# Changing the side chains of a nanobody against a DUF4258 protein

The target is a DUF4258 domain-containing protein from Cyanophyceae.

Target sequence: MNSAEKSALIVELAQLGIKHTPEKIVKIAKQADGKIVFLEEGNSDSGLQHILKEHSLEFADQGIKQNQIPDVIITALTEGKMIGYQGRKKTRIIYEVNFNGKTHYIALTVSDNGYIVGANPRTYP

Starting nanobody, numbered sequentially along its chain: QVQLQESGGGLVQPGGSLRLSCAASGSTFSNNNFGWYRQPPGKQREWVATIYDSGGTIYADSVKGRFAISRDNAKNTVYLQMNDLKPEDTAVYYCNAANLIADSWGQGTQVTVSS

Backbone model:
Amino acid sequence: MNSAEKSALIVELAQLGIKHTPEKIVKIAKQADGKIVFLEEGNSDSGLQHILKEHSLEFADQGIKQNQIPDVIITALTEGKMIGYQGRKKTRIIYEVNFNGKTHYIALTVSDNGYIVGANPRTYP
Amino acid sequence: QVQLQESGGGLVQPGGSLRLSCAASGSTFSNNNFGWYRQPPGKQREWVATIYDSGGTIYADSVKGRFAISRDNAKNTVYLQMNDLKPEDTAVYYCNAANLIADSWGQGTQVTVSS
């Protein structure tokens, strides 16, 4: 995604009245149904910093380097297949995604407004 | 939940100025982004401007250079300064507050720009 495309989606977030911090957006994309999903730098409780703190070693065990984690998350949400749920309340959706020629299973929590709260890799569906 | 009340609308001649106010109550003002939207007669609601919790601002092309959004955290109030008003600015203007959980809308204030 080029800089103009990223900027256009950020303007669209503003137009829709969606809470965001433009300078902290790491990745942003539109899903097939038109929903905008976005990953911010975040903090210890949500977003990229939270994901790295909690799960960077699990991603690495599956061959996903720390600097690739934003890309695999966005690829899962734009190109992946929803295959199930993680957790008792079914709040985290599991995506099957091909990334760098390998099938991965990524569980993602995305808020109703498109903010990416958390992500963890799985070894099985 | 944030409750919002707009004020400051009215009738103004082309080229005139008007300042809209949006008083917020009910939750932490500083955690919200705020926006102004307008609905012209017979048209869909359109975005006008946004002010972020950081204080940064962004505007629709049709109002750049004429309108200014601002916020006063001490008064829990958001403003829209509208200058060089044109007939196409005639609309009901709505204030919006957004946080990570929900957004809130005011009831709207009418702005009419007419000779």

All structures and binding outcomes here are computed predictions rather than measurements.

Trial 1. For binding to the target, L100I with D103R is predicted to be beneficial. Binder D103 only grazes target G17, whereas R103 reaches far enough to lie against it and hydrogen-bond to the target's L16 backbone. I100 loses most of leucine's contact with target K19, so arginine is the likelier contributor, although neither swap is tested alone. This design becomes the parent, the best so far and the basis for further swaps.

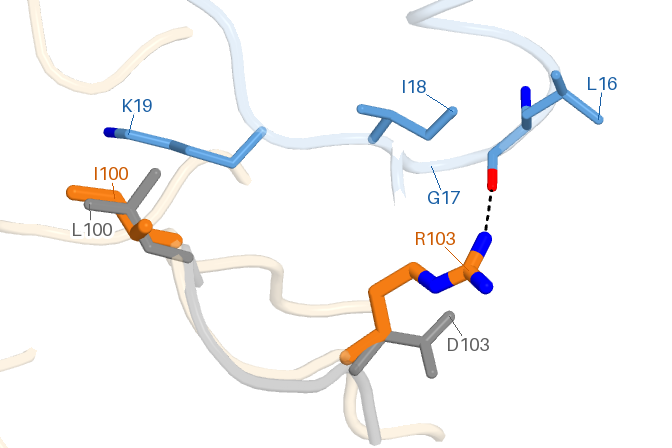
L100I and D103R beside target L16, G17, I18 and K19, with old side chains gray, new ones orange and target residues blue. These views use one predicted model apiece and draw its polar contacts as dashes; some don't hold up in repeat predictions, and the text doesn't count them.

Trial 2. With I100Y, predicted binding improves relative to the parent. Isoleucine merely brushes target K19 and N113. Tyrosine settles against target K19, E40 and Y115 and hydrogen-bonds to T21 and E40. A broad ring with a polar tip appears to suit this mixed surface, and the swap is kept.

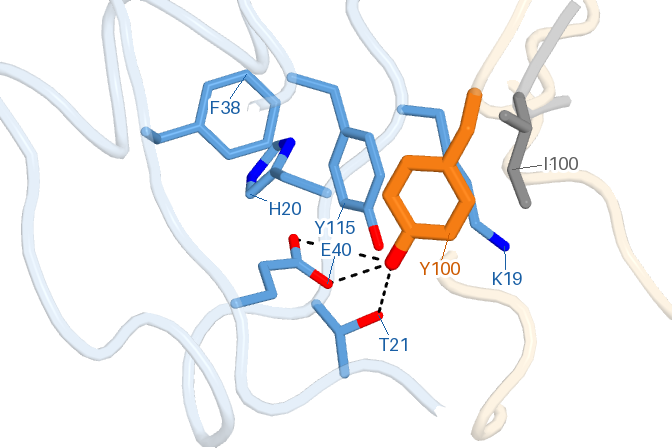
I100Y with target K19, T21, E40 and Y115.

Trial 3. Under Y100D, computed affinity is greatly diminished versus the parent. Aspartate forms a salt bridge to target K19 but gives up tyrosine's packing and hydrogen bonds. One charge pair seems a poor substitute for filling the site, so Y100 stays.

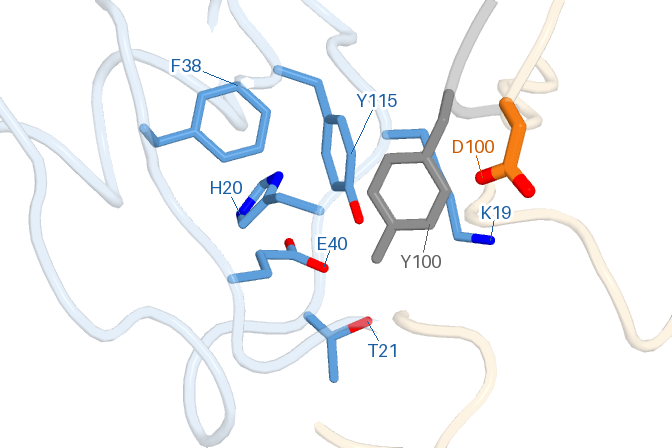
Y100D near target K19, T21, E40 and Y115.

Trial 4. If N99T and I101F are introduced, the predicted verdict is improvement. Both old residues only skim the target. Now the T99 backbone hydrogen-bonds to target N113, and the F101 ring rests on target S111 and V117. Binder Y100 also gains contact with target F38 and a backbone hydrogen bond to S111, suggesting that this whole loop, CDR3, seats better. Both swaps enter the parent and share the credit.

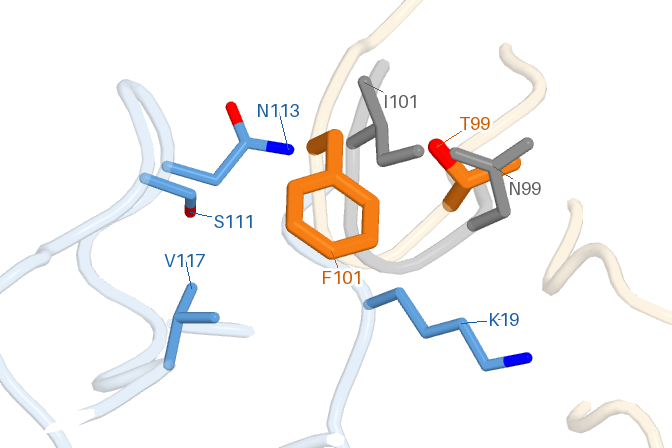
N99T and I101F with target K19, S111, N113 and V117.

Trial 5. The mutant carrying N33D and Y100P is expected to bind far less avidly than the parent. D33 trades a hydrogen bond to the target's H20 backbone for a salt bridge to K19. P100 replaces tyrosine's network with a backbone contact to target N113, and its loop neighbors lose contacts too, perhaps because proline constrains the chain. Neither swap is kept.

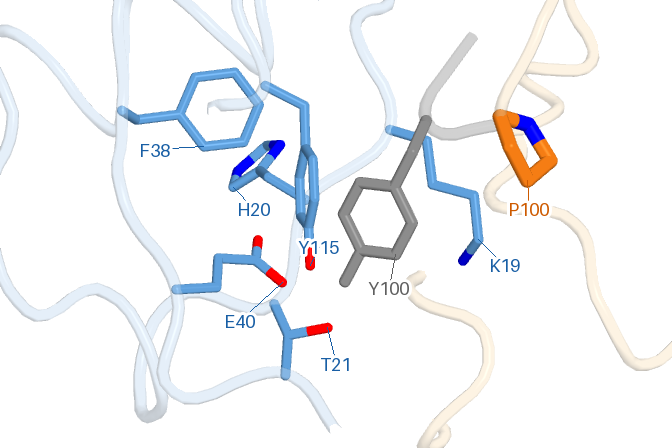
Y100P beside target K19, T21, E40 and Y115.

Trial 6. Y100N with F101R amounts to a large predicted setback. N100 scarcely reaches the target, and R101 holds no lasting contact where phenylalanine meets target S111 and V117. These polar side chains apparently cannot replace the packing of the two rings. The parent stands.

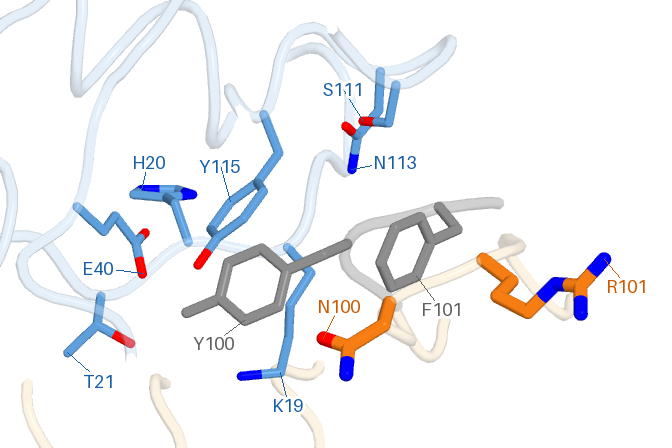
Y100N and F101R with target K19, E40, S111, N113 and Y115.

Trial 7. For predicted binding, N33L is essentially inconsequential. Leucine still leans on target K19 but cannot make asparagine's hydrogen bond to the target's H20 backbone. That bond may be dispensable, or new contacts between binder Y37 and target Q15 may compensate. The parent keeps N33.

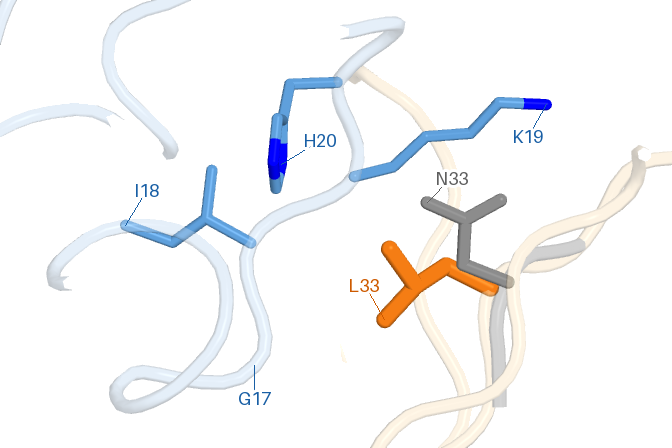
N33L beside target G17, I18, K19 and H20.

Trial 8. With D53Y and Y100Q, modelled binding deteriorates sharply. Y53 exchanges a salt bridge to target K19 for packing against K19 and T21 and a hydrogen bond to T21. Q100 offers only a backbone hydrogen bond to target N113. A tyrosine gained elsewhere does not appear to repay these losses, and both swaps are dropped.

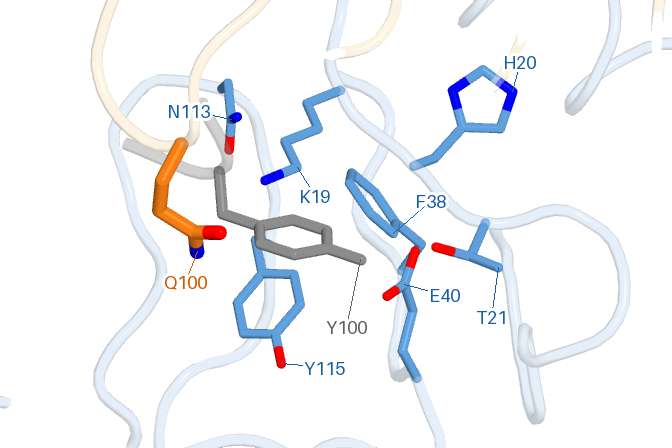
Y100Q with target K19, T21, E40, N113 and Y115.

Trial 9. Under Y52A, predicted affinity is diminished versus the parent. Binder Y52 hydrogen-bonds to target H20 and lies against H20 and P22, while alanine is too short to hold either. This single swap supports a real contribution from Y52, which is retained.

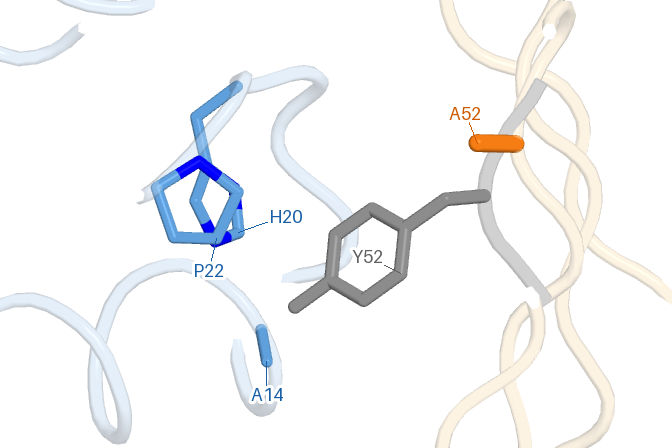
Y52A near target A14, H20 and P22.

Trial 10. If F101W and R103P are introduced, the computed verdict is severe impairment. Neither new residue keeps a stable hold on the target. Position 101 loses target S111 and V117, and position 103 loses target L16, G17, I18 and N113. Tryptophan may be too bulky, and proline lacks arginine's reach and hydrogen-bond donors, but their effects cannot be separated. The parent is unchanged.

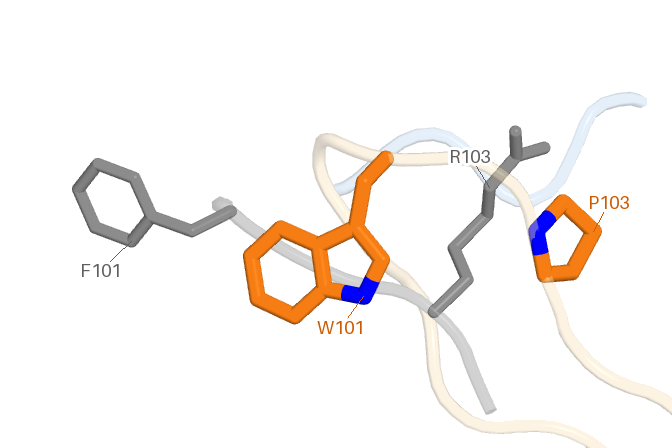
F101W and R103P, with the old binder overlaid on the new pose and no target residue near enough to draw.

Trial 11. The mutant with Y52R and Y100L is predicted to bind much less avidly than the parent. R52 leaves target H20 and P22 for a salt bridge to E23. L100 still contacts target K19 and Y115 but loses F38 and the hydrogen bonds to T21 and E40. Partial packing and a new charge pair seem insufficient, and neither swap is adopted.

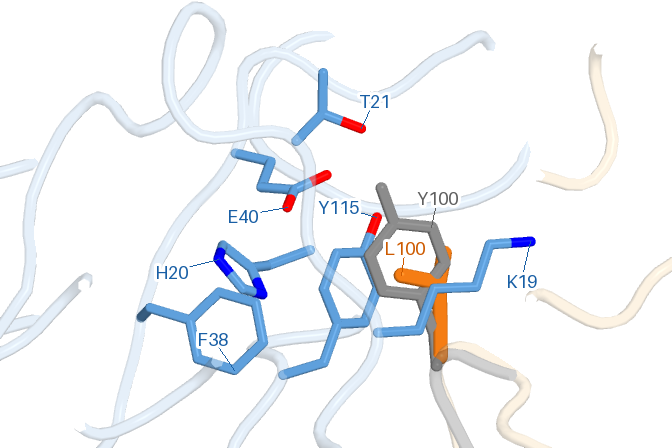
Y100L beside target K19, F38, E40 and Y115.

Trial 12. Y52S with Y100R is, by prediction, a major setback. S52 loses hold of target H20 and P22. R100 mimics much of tyrosine's role, contacting target K19 and Y115, hydrogen-bonding to T21 and forming a salt bridge to E40, but it brings positive charge close to K19. Both that repulsion and the loss of Y52 may contribute. The parent keeps its tyrosines.

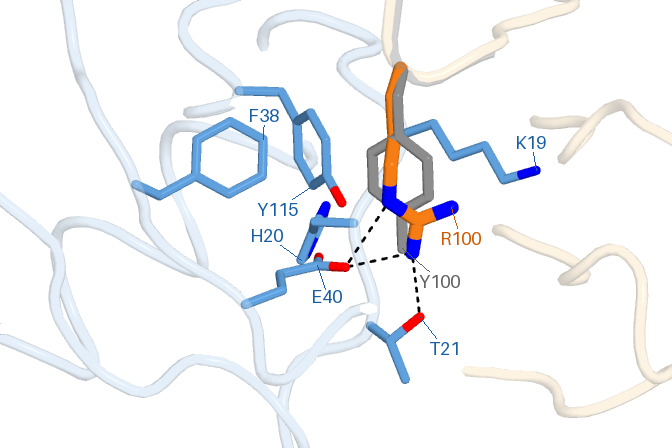
Y100R with target K19, T21, E40 and Y115.

Trial 13. For binding, N33Q with T50I is predicted to be of little consequence. Q33 preserves asparagine's contacts and adds a hydrogen bond to the target's I18 backbone. I50 presses on target A14, which threonine only grazes. Binder W47 meanwhile loses A14, but the contacts do not fully explain the lack of gain. The swaps are not carried forward.

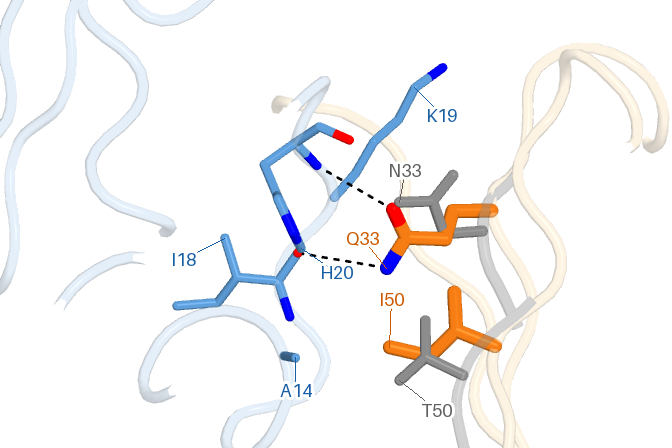
N33Q and T50I near target A14, I18, K19 and H20.

Trial 14. With I58L and Y100F, predicted binding deteriorates greatly. L58 meets target V11, where isoleucine only brushes A14. Of tyrosine's partners, F100 keeps just target Y115, and binder T99 and F101 lose their contacts. Phenylalanine lacks only the hydroxyl, so that group may anchor the loop through target T21 and E40, though I58L could share the blame. The parent stands.

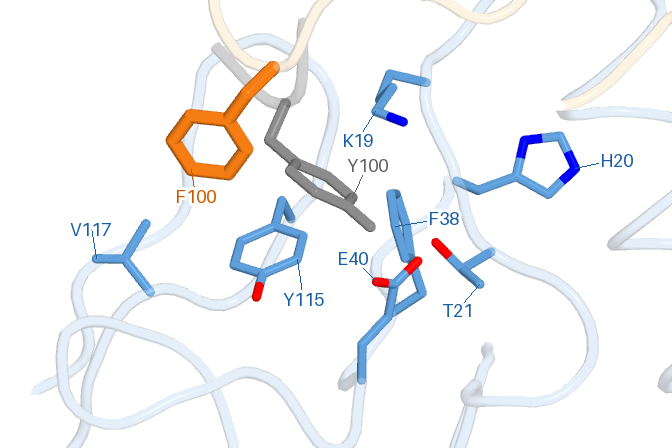
Y100F beside target T21, E40, Y115 and V117.

Trial 15. Under Y100F and R103G, modelled affinity falls far below the parent's. F100 touches target Y115 and makes a backbone hydrogen bond to N113, but cannot bond to T21 or E40. Glycine, having no side chain, forfeits arginine's contacts along target L16 to I18 and at N113. Both losses plausibly matter, and the pair is discarded.

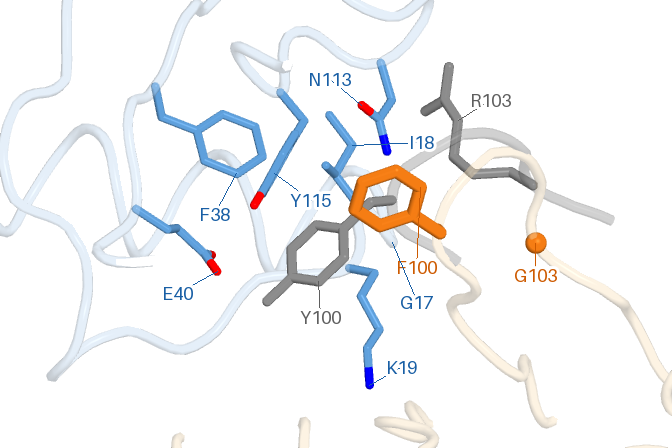
Y100F and R103G with target G17, I18, E40, N113 and Y115.

Trial 16. If T99Q and Y100L are introduced, the expected verdict is substantial impairment. Q99 loses the backbone hydrogen bond to target N113. L100 picks up such a bond but packs only against target Y115, again suggesting that hydrophobic bulk alone does not satisfy this site. Neither swap is kept.

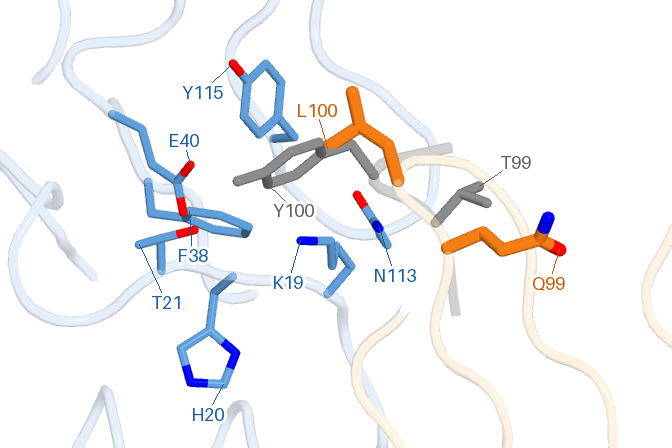
T99Q and Y100L near target K19, E40, N113 and Y115.

The best design overall comes from trial 4 and differs from the start by N99T, L100Y, I101F and D103R. It is predicted to bind far better than the starting nanobody, with a confidently modelled interface.

Final sequence: QVQLQESGGGLVQPGGSLRLSCAASGSTFSNNNFGWYRQPPGKQREWVATIYDSGGTIYADSVKGRFAISRDNAKNTVYLQMNDLKPEDTAVYYCNAATYFARSWGQGTQVTVSS

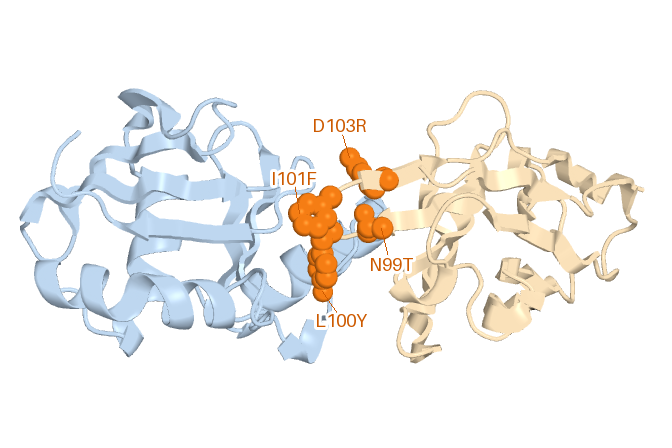
The final complex, with the target pale blue, the binder pale orange and side chains that differ from the start as orange spheres.

Against this target, the predictions favor tyrosine at binder position 100 above all. Its ring packs among target K19, F38, E40 and Y115, while its hydroxyl can bond to T21 and E40. They also favor T99 beside target N113, a phenylalanine-sized ring at 101 against target S111 and V117, and a long hydrogen-bond donor, arginine, at 103, although the evidence for these three comes from paired swaps.

Outside CDR3, the predictions favor keeping Y52 against target H20 and P22, while binder positions 33 and 50 tolerate some change without gain. Binder N31 and D53 engage target K19, and framework Y37 and W47 meet the region around target A14, but none of these four is tested alone. The changes to avoid are replacing Y100, shortening Y52, stripping the contacts at 101 and 103, and trading a well-seated aromatic ring for a salt bridge.